# Side-chain substitutions in a minibinder against a GAF domain-containing protein

The target was a GAF domain-containing protein from Pseudomonadota.

Target sequence: MQLIEAQRQLLLGDGLLTVNHVLWPDAAGAPEAIELQRIWSSRPAEYPVAGRKRKTLTPWTRQLLLDSEIFIGEGQAALQQVFDDHRLILSMGLQSVLNVPLVRADGRCFATFNVLGTVAQWSVLDKLRIELLAALARPFVARHVEG

Starting binder sequence: LDFSEIDKFADETFDSEDLQEAIKKFYRGLALKFKRLSPDFGPAFHQALLDYFMEMLVRAKKAGISESDILQVVEEFSK

Modelled complex:
């Protein structure tokens, strides 16, 4: 993970990288909530490796965790609409987020690769850079959560 | 290490010869680096790394990202 973060800083500049483990409830059917656990952080003072946190179903969790679709939040208003910690995010000078779901072969999201940046809008190249970083990180994240 | 799958993928997926060669060069360097640095690097880990790299490139193509933009990013990651 340290090599991935070093490359992120080189290409994207100041920002934040976190990885969350996604823990699905054992019950069959649609979950009412999903547990997230931060397992890696580039800024541990603000975003430490943490215990499990319960997340209710929102448009954001449905898109990212259930539908396994990348979420893009650009600008202060977008972050305020979605993230309970938007004030901390903005206080760090961060104005954008890209959440990449890491998906098992069975189609279930097992982790998220999260990059936040100081730019208000991600360029096409920035999005591609982040997706490549996520692809390179994915085998290491998968191994960490299985072990 | 067997690179025939990534070579075939690059040639079949993209039109630009520069991009095809950049993909092949990048993946060889990446896979060899991980093999040296990870004692647990085996056929299953190599296949997983390859599958995820190819999947990301397919998504970029389906999203309409130009081959010149893909080339620029792949070259940025190459060493």

Every structure and binding outcome here came from prediction, and nothing was measured.

## 1. R59->H and E76->W

The binder substitutions R59->H in helix 3 and E76->W in helix 4 were together predicted to be very harmful. In the starting binder, R59 formed a salt bridge with target E131, while E76 paired with target R129 and lay against target L11. The mutant could not be placed reliably on the target. Losing the charge pairs was a plausible cause, but the two effects could not be separated. The starting binder remained the parent sequence.

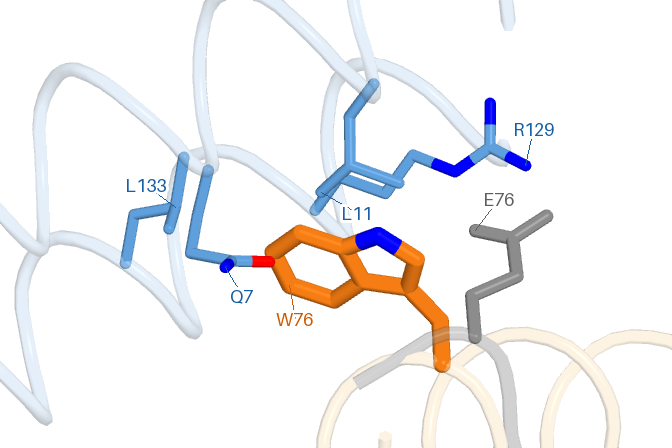
Binder E76->W beside target Q7, L11, R129 and L133, with the old side chain in gray, the new one in orange and target residues in blue. These views use one predicted model apiece and draw its polar contacts as dashes; a bond that most other predictions lack is treated as absent in the text.

## 2. F45->I and Y52->L

Combining F45->I and Y52->L, both in helix 3, gave a much poorer predicted binder, which was set aside. F45 had rested on target P139 and F140, and Y52 had covered target R138 and P139, hydrogen bonding to the arginine. No dependable binding arrangement emerged for the mutant. The smaller aliphatic side chains may have fitted this patch less well than the rings, though neither could be blamed individually.

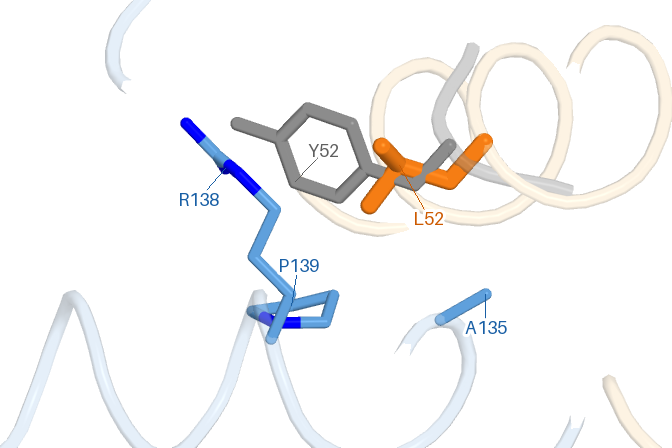
Binder Y52->L beside target A135, R138 and P139.

## 3. M56->G

M56->G, in helix 3, was predicted to be helpful, and the mutant became the parent sequence. Methionine had pressed against target E131, L132 and A135, whereas glycine only grazed L132. Elsewhere, binder F41 gained contact with target F140 and R143, and binder F53 shifted from target L132 to L136. Binder R59 lost its salt bridge, and binder D40 stopped packing against target R143. Glycine usually destabilizes a helix, so the benefit may have come from letting the surrounding side chains settle differently.

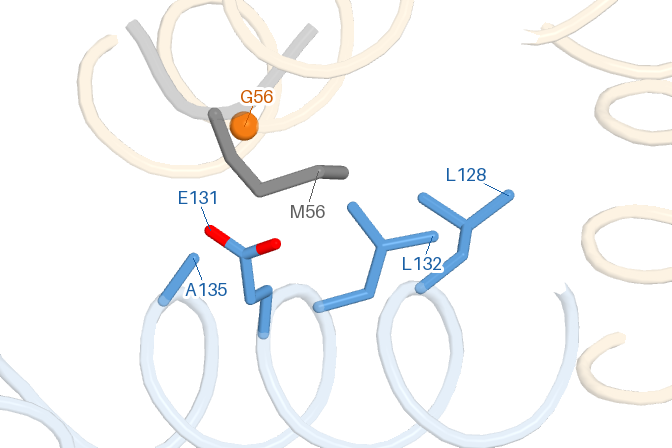
Binder M56->G with target L128, E131, L132 and A135.

## 4. F53->V

The helix 3 substitution F53->V made a poorer predicted binder and was not kept. Phenylalanine had sat against target L136, but valine made only glancing contact with target L132, A135 and L136. Binder F26 also lost target L136, and binder F41 lost target F140 and R143, although binder D40 returned to R143. Valine was probably too short to fill this hydrophobic space.

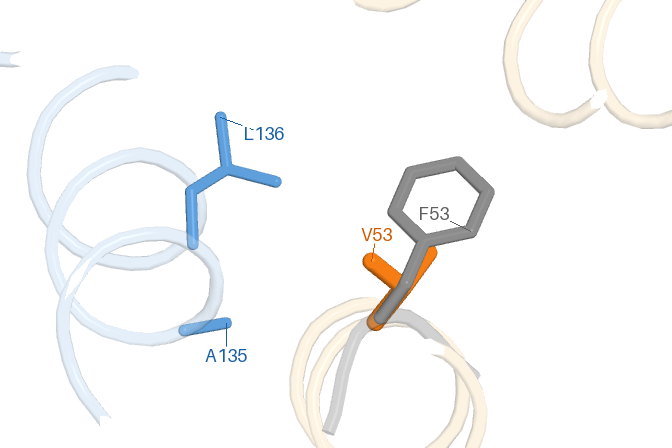
Binder F53->V near target A135 and L136.

## 5. E76->W

On its own, E76->W in helix 4 was predicted to be very harmful, leaving the parent sequence unchanged. Glutamate had offered its carboxylate to target R129 and its short nonpolar stem to target L11. With tryptophan, the binder had no convincing placement. This substitution was therefore enough for a large loss without R59->H, presumably because it removed the charge partner of R129, added too much bulk, or both.

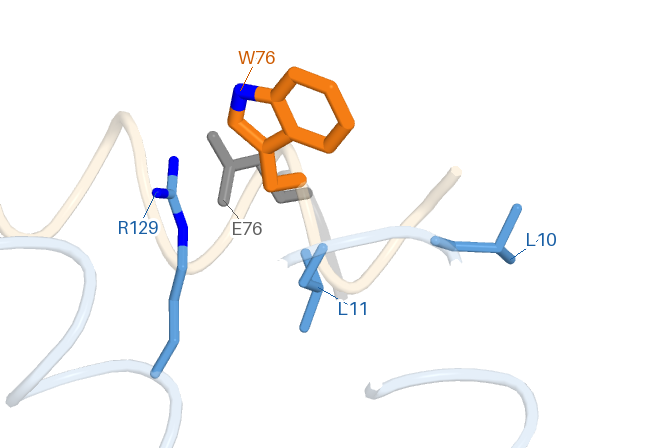
Binder E76->W with target L10, L11 and R129.

## 6. F77->L

A better predicted binder came from F77->L in helix 4, and it was carried forward. The ring had touched target Q7, L11, R129, L132, L133 and L136, of which leucine retained L11, L132 and L133. Binder K33 now reached target L3, and binder K79 made a backbone hydrogen bond to target Q7. A smaller hydrophobic side chain may have nested more comfortably among the target's leucines, even while covering less surface.

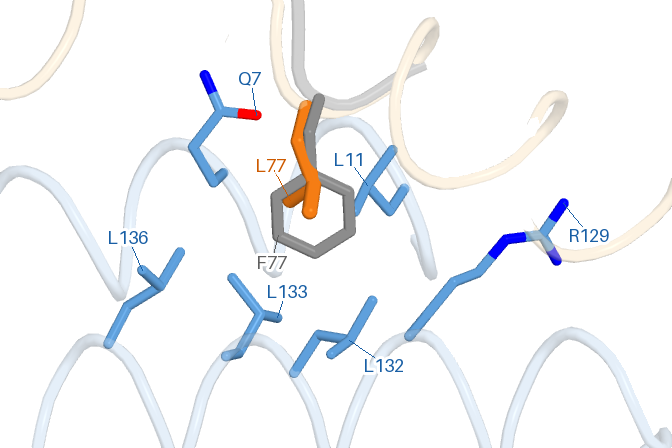
Binder F77->L among target Q7, L11, R129, L132, L133 and L136.

## 7. F34->W

In helix 2, F34->W was predicted to be harmless but brought no advantage, so the parent sequence stood. Tryptophan preserved the contacts with target L3 and F140 and added target I4 and L136. Other gains included a restored salt bridge between binder R59 and target E131, but binder K33 and F41 lost their packing against the target. The gains and losses may simply have cancelled.

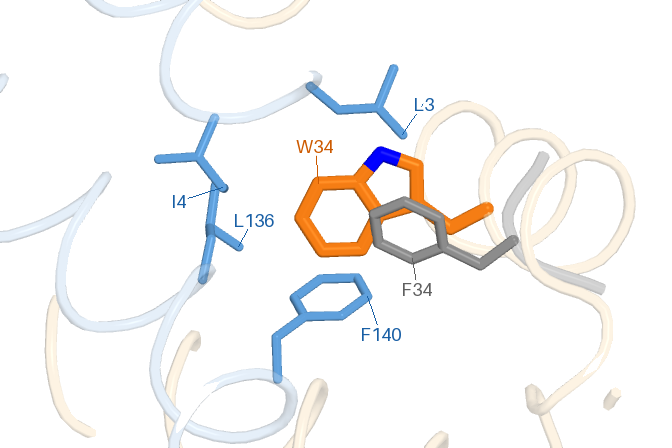
Binder F34->W beside target L3, I4, L136 and F140.

## 8. Y52->S and K79->Q

Y52->S in helix 3 and K79->Q at the C-terminus were jointly predicted to be helpful, and both entered the parent sequence. Serine gave up tyrosine's contacts with target R138 and P139 and hydrogen bonded to the backbone of target A135. Q79 only brushed target Q7, losing the earlier hydrogen bond. Binder D40 gained a salt bridge with target R143, while binder K33 left target L3. A short hydroxyl side chain may have suited a close approach to the target helix, but neither substitution was tested alone.

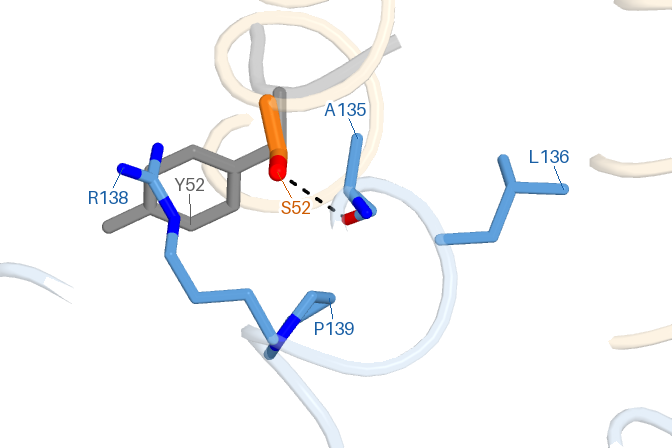
Binder Y52->S with target A135, L136, R138 and P139.

## 9. K33->F

The mutant carrying K33->F in helix 2 was a poorer predicted binder and was dropped. Lysine had made no consistent contact with the target in the parent sequence, whereas phenylalanine leaned on target L3. That added hydrophobic contact did not explain the decline.

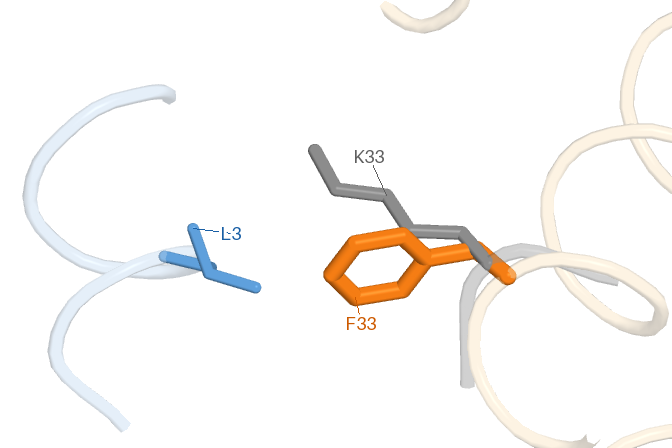
Binder K33->F next to target L3.

## 10. L49->F and V73->F

Introducing L49->F in helix 3 with V73->F in helix 4 was predicted to be very harmful, and neither was retained. L49 had fitted against target L136 and P139, and V73 against target L128 and R129. The modelled complex was too uncertain to assign new contacts. Both substitutions kept hydrophobic character while adding volume, which suggested crowding at one or both sites.

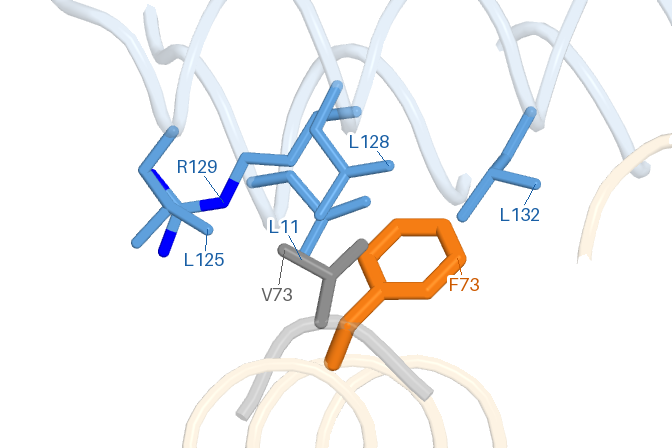
Binder V73->F among target L11, L125, L128, R129 and L132.

## 11. F41->Y and S52->V

F41->Y, in the loop before helix 3, and S52->V, within that helix, produced a much poorer predicted binder, so the parent sequence stayed. F41 had lain against target F140 and R143, but tyrosine scarcely reached R143. Valine touched target A135, R138 and P139 without serine's hydrogen bond to the A135 backbone. Adding a hydroxyl at a packing site or removing one from a polar contact could each have been costly.

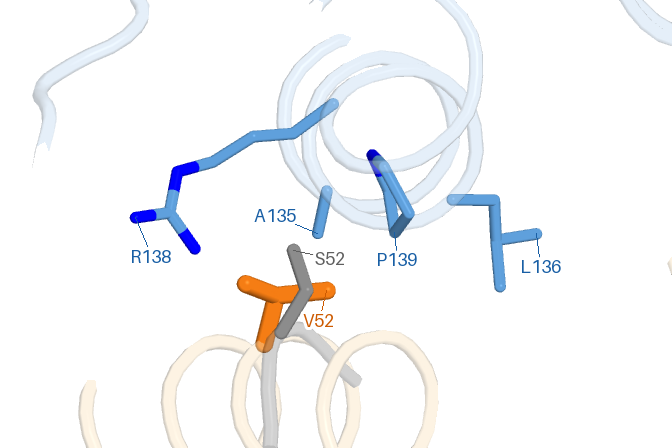
Binder S52->V beside target A135, L136, R138 and P139.

## 12. F34->V

F34->V in helix 2 was predicted to be harmless, with no real gain, and was not adopted at this step. Phenylalanine's packing against target F140 dwindled to a light touch with valine, and binder I65 lost contact with target V124. Since both tryptophan and valine were tolerated, side-chain size at binder position 34 appeared to matter little.

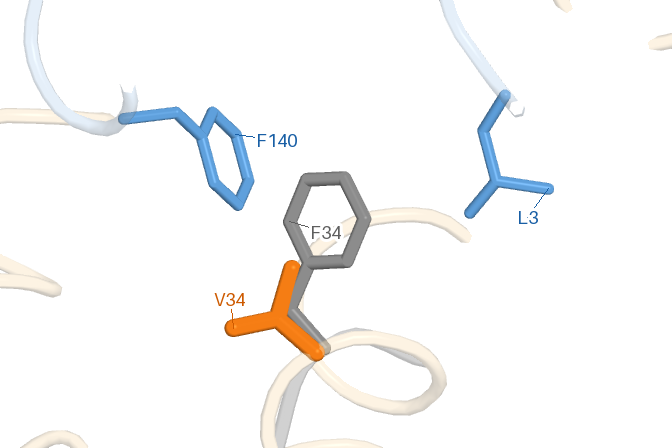
Binder F34->V near target L3 and F140.

## 13. F45->T and E76->I

Pairing F45->T in helix 3 with E76->I in helix 4 gave a far poorer predicted binder, which was discarded. Threonine only skimmed target F140 and R143, where the ring had covered target P139 and F140. Isoleucine still met target L11 but could not form the salt bridge with target R129. New contacts from binder L30 and K33 evidently did not compensate. The lost ring, the lost charge or both could have been responsible.

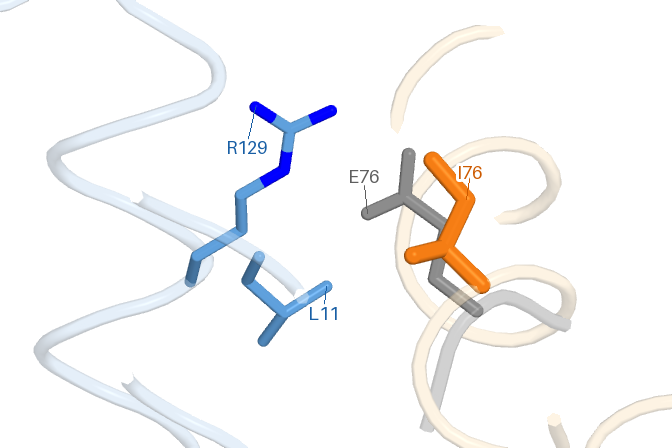
Binder E76->I with target L11 and R129.

## 14. L57->W and V73->W

The substitutions L57->W in helix 3 and V73->W in helix 4 were predicted to be very harmful and were not kept. L57 had contacted target L132, close to where V73 met target L128 and R129. The mutant had no trustworthy bound position. As in mutant 10, a large ring at position 73 came with another enlargement, so overfilling was plausible but could not be traced to either site.

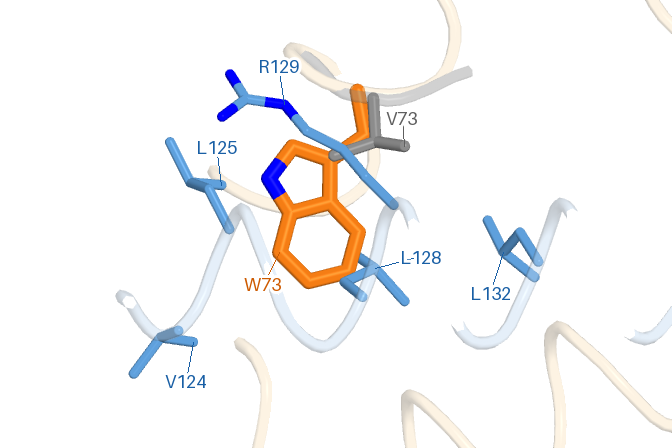
Binder V73->W, overlaid on the parent sequence's pose, with target V124, L125, L128, R129 and L132.

## 15. L37->I

With L37->I in helix 2, the mutant was neither a better nor a poorer predicted binder, and leucine stayed. Isoleucine rested on target L3, which leucine had hardly reached. Binder L30 gained contact with target L136, while binder F41 lost target F140. Swapping these equally sized side chains seemed only to redistribute the packing.

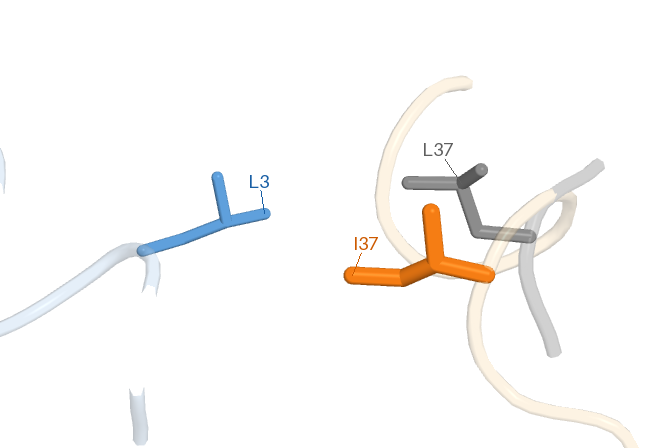
Binder L37->I next to target L3.

## 16. S52->Q and L77->Y

S52->Q in helix 3 and L77->Y in helix 4 made a much poorer predicted binder, and the parent sequence was retained. Glutamine lay across target A135, R138 and P139 but lost serine's hydrogen bond. Tyrosine kept leucine's contacts, added target Q7 and L136, and hydrogen bonded to the backbone of target R129. The salt bridge between binder D40 and target R143 disappeared. Either larger side chain may have disturbed the overall fit despite touching more of the target.

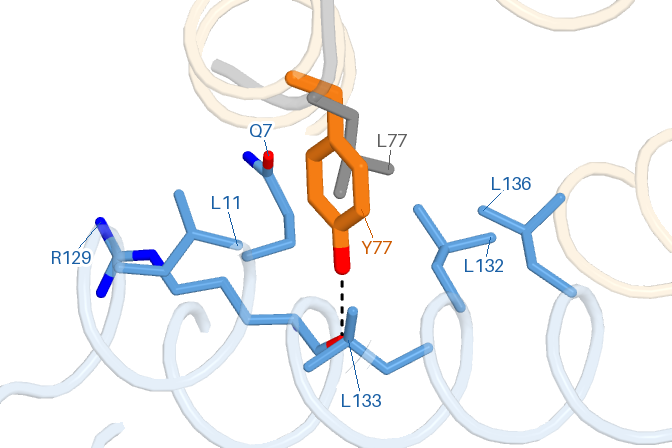
Binder L77->Y among target Q7, L11, R129, L132, L133 and L136.

## 17. S52->V

Tested alone, S52->V in helix 3 was predicted to be very harmful, so serine remained. Valine again traded the hydrogen bond to the target A135 backbone for packing against target A135, R138 and P139, and binder F41 lost target F140. This substitution could thus have accounted for mutant 11. Size alone was an unlikely cause, since the larger tyrosine had been accommodated earlier. The missing hydroxyl, or valine's branching close to the helix backbone, offered a better explanation.

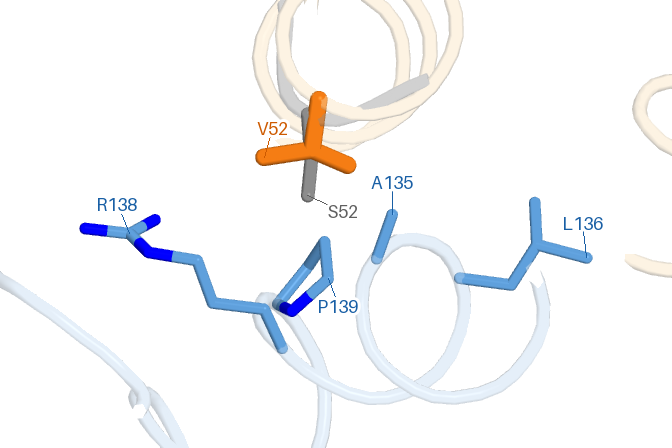
Binder S52->V with target A135, L136, R138 and P139.

## 18. L30->F and F34->V

Together, L30->F and F34->V, a turn apart in helix 2, were predicted to be helpful and joined the parent sequence. L30 had only grazed target L136, whereas F30 settled against target L136 and F140, and V34 kept contact with F140. Binder K33 and L37 reached target L3, binder L77 made a backbone hydrogen bond to target Q7, and binder I65 lost target V124. Because F34->V alone had been neutral in the same parent sequence, the gain probably came from F30, perhaps using room left by the smaller valine.

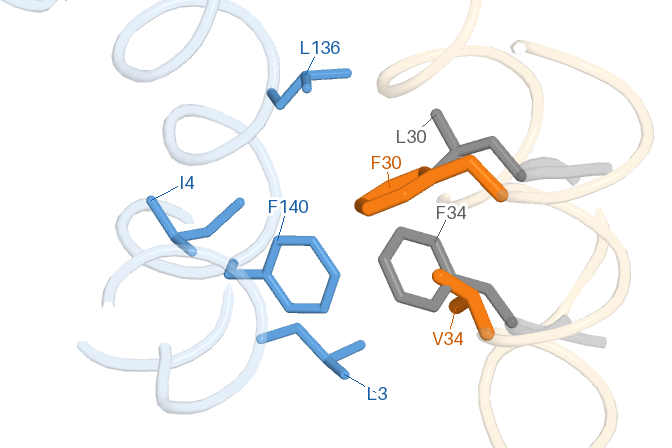
Binder L30->F and F34->V beside target L3, I4, L136 and F140.

## 19. F45->A and E55->Q

The helix 3 pair F45->A and E55->Q was predicted to be harmful and was not carried forward. F45 had spanned target P139, F140 and R143, while alanine kept only a faint contact with R143. Neutral glutamine lost the salt bridge from E55 to target R138, and binder F30 drew away from target F140. Reduced packing and lost charge pairing may both have contributed.

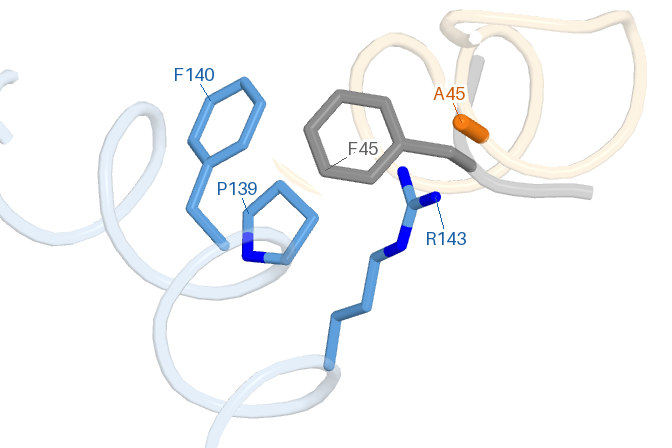
Binder F45->A near target P139, F140 and R143.

## What the predictions favored

The best design was mutant 18, a far better predicted binder than the start, with a confidently modelled interface. It carried L30->F, F34->V, Y52->S, M56->G, F77->L and K79->Q.

Final binder sequence: LDFSEIDKFADETFDSEDLQEAIKKFYRGFALKVKRLSPDFGPAFHQALLDSFMEGLVRAKKAGISESDILQVVEELSQ

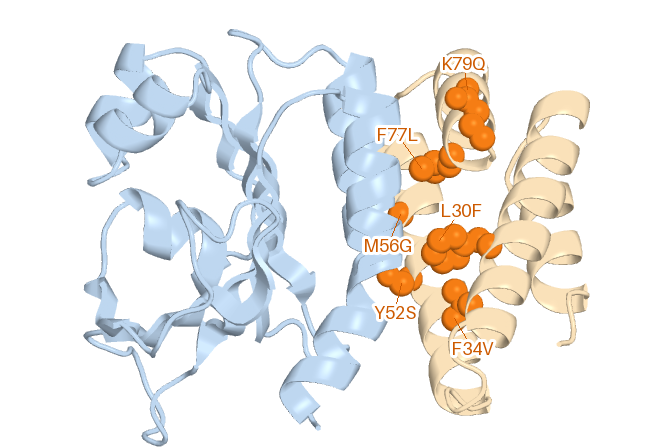
The final complex, with the target in pale blue, the binder in pale orange and side chains that differ from the start as orange spheres.

The predictions favored hydrophobic cover for target L136, P139 and F140, supplied by phenylalanines at binder positions 26, 30, 41, 45 and 53 together with L49. Around target L11, L128, L132 and L133, they favored moderately sized aliphatic side chains, namely binder L57, V73 and L77. Near target A135, small residues did best, with a hydrogen-bonding serine at binder position 52 and glycine at 56. Acidic binder residues D40, E55 and E76 paired with target R143, R138 and R129, respectively. Binder positions 34 and 37 tolerated the hydrophobic alternatives tried.

Single substitutions argued against tryptophan at binder position 76, valine at 52 or 53, and phenylalanine at 33. Paired substitutions argued, less directly, against removing the ring at 45 or placing large rings at 49, 57 or 73. Overall, the predictions favored side chains matched to the available space, with the acidic partners of the target's arginines left in place.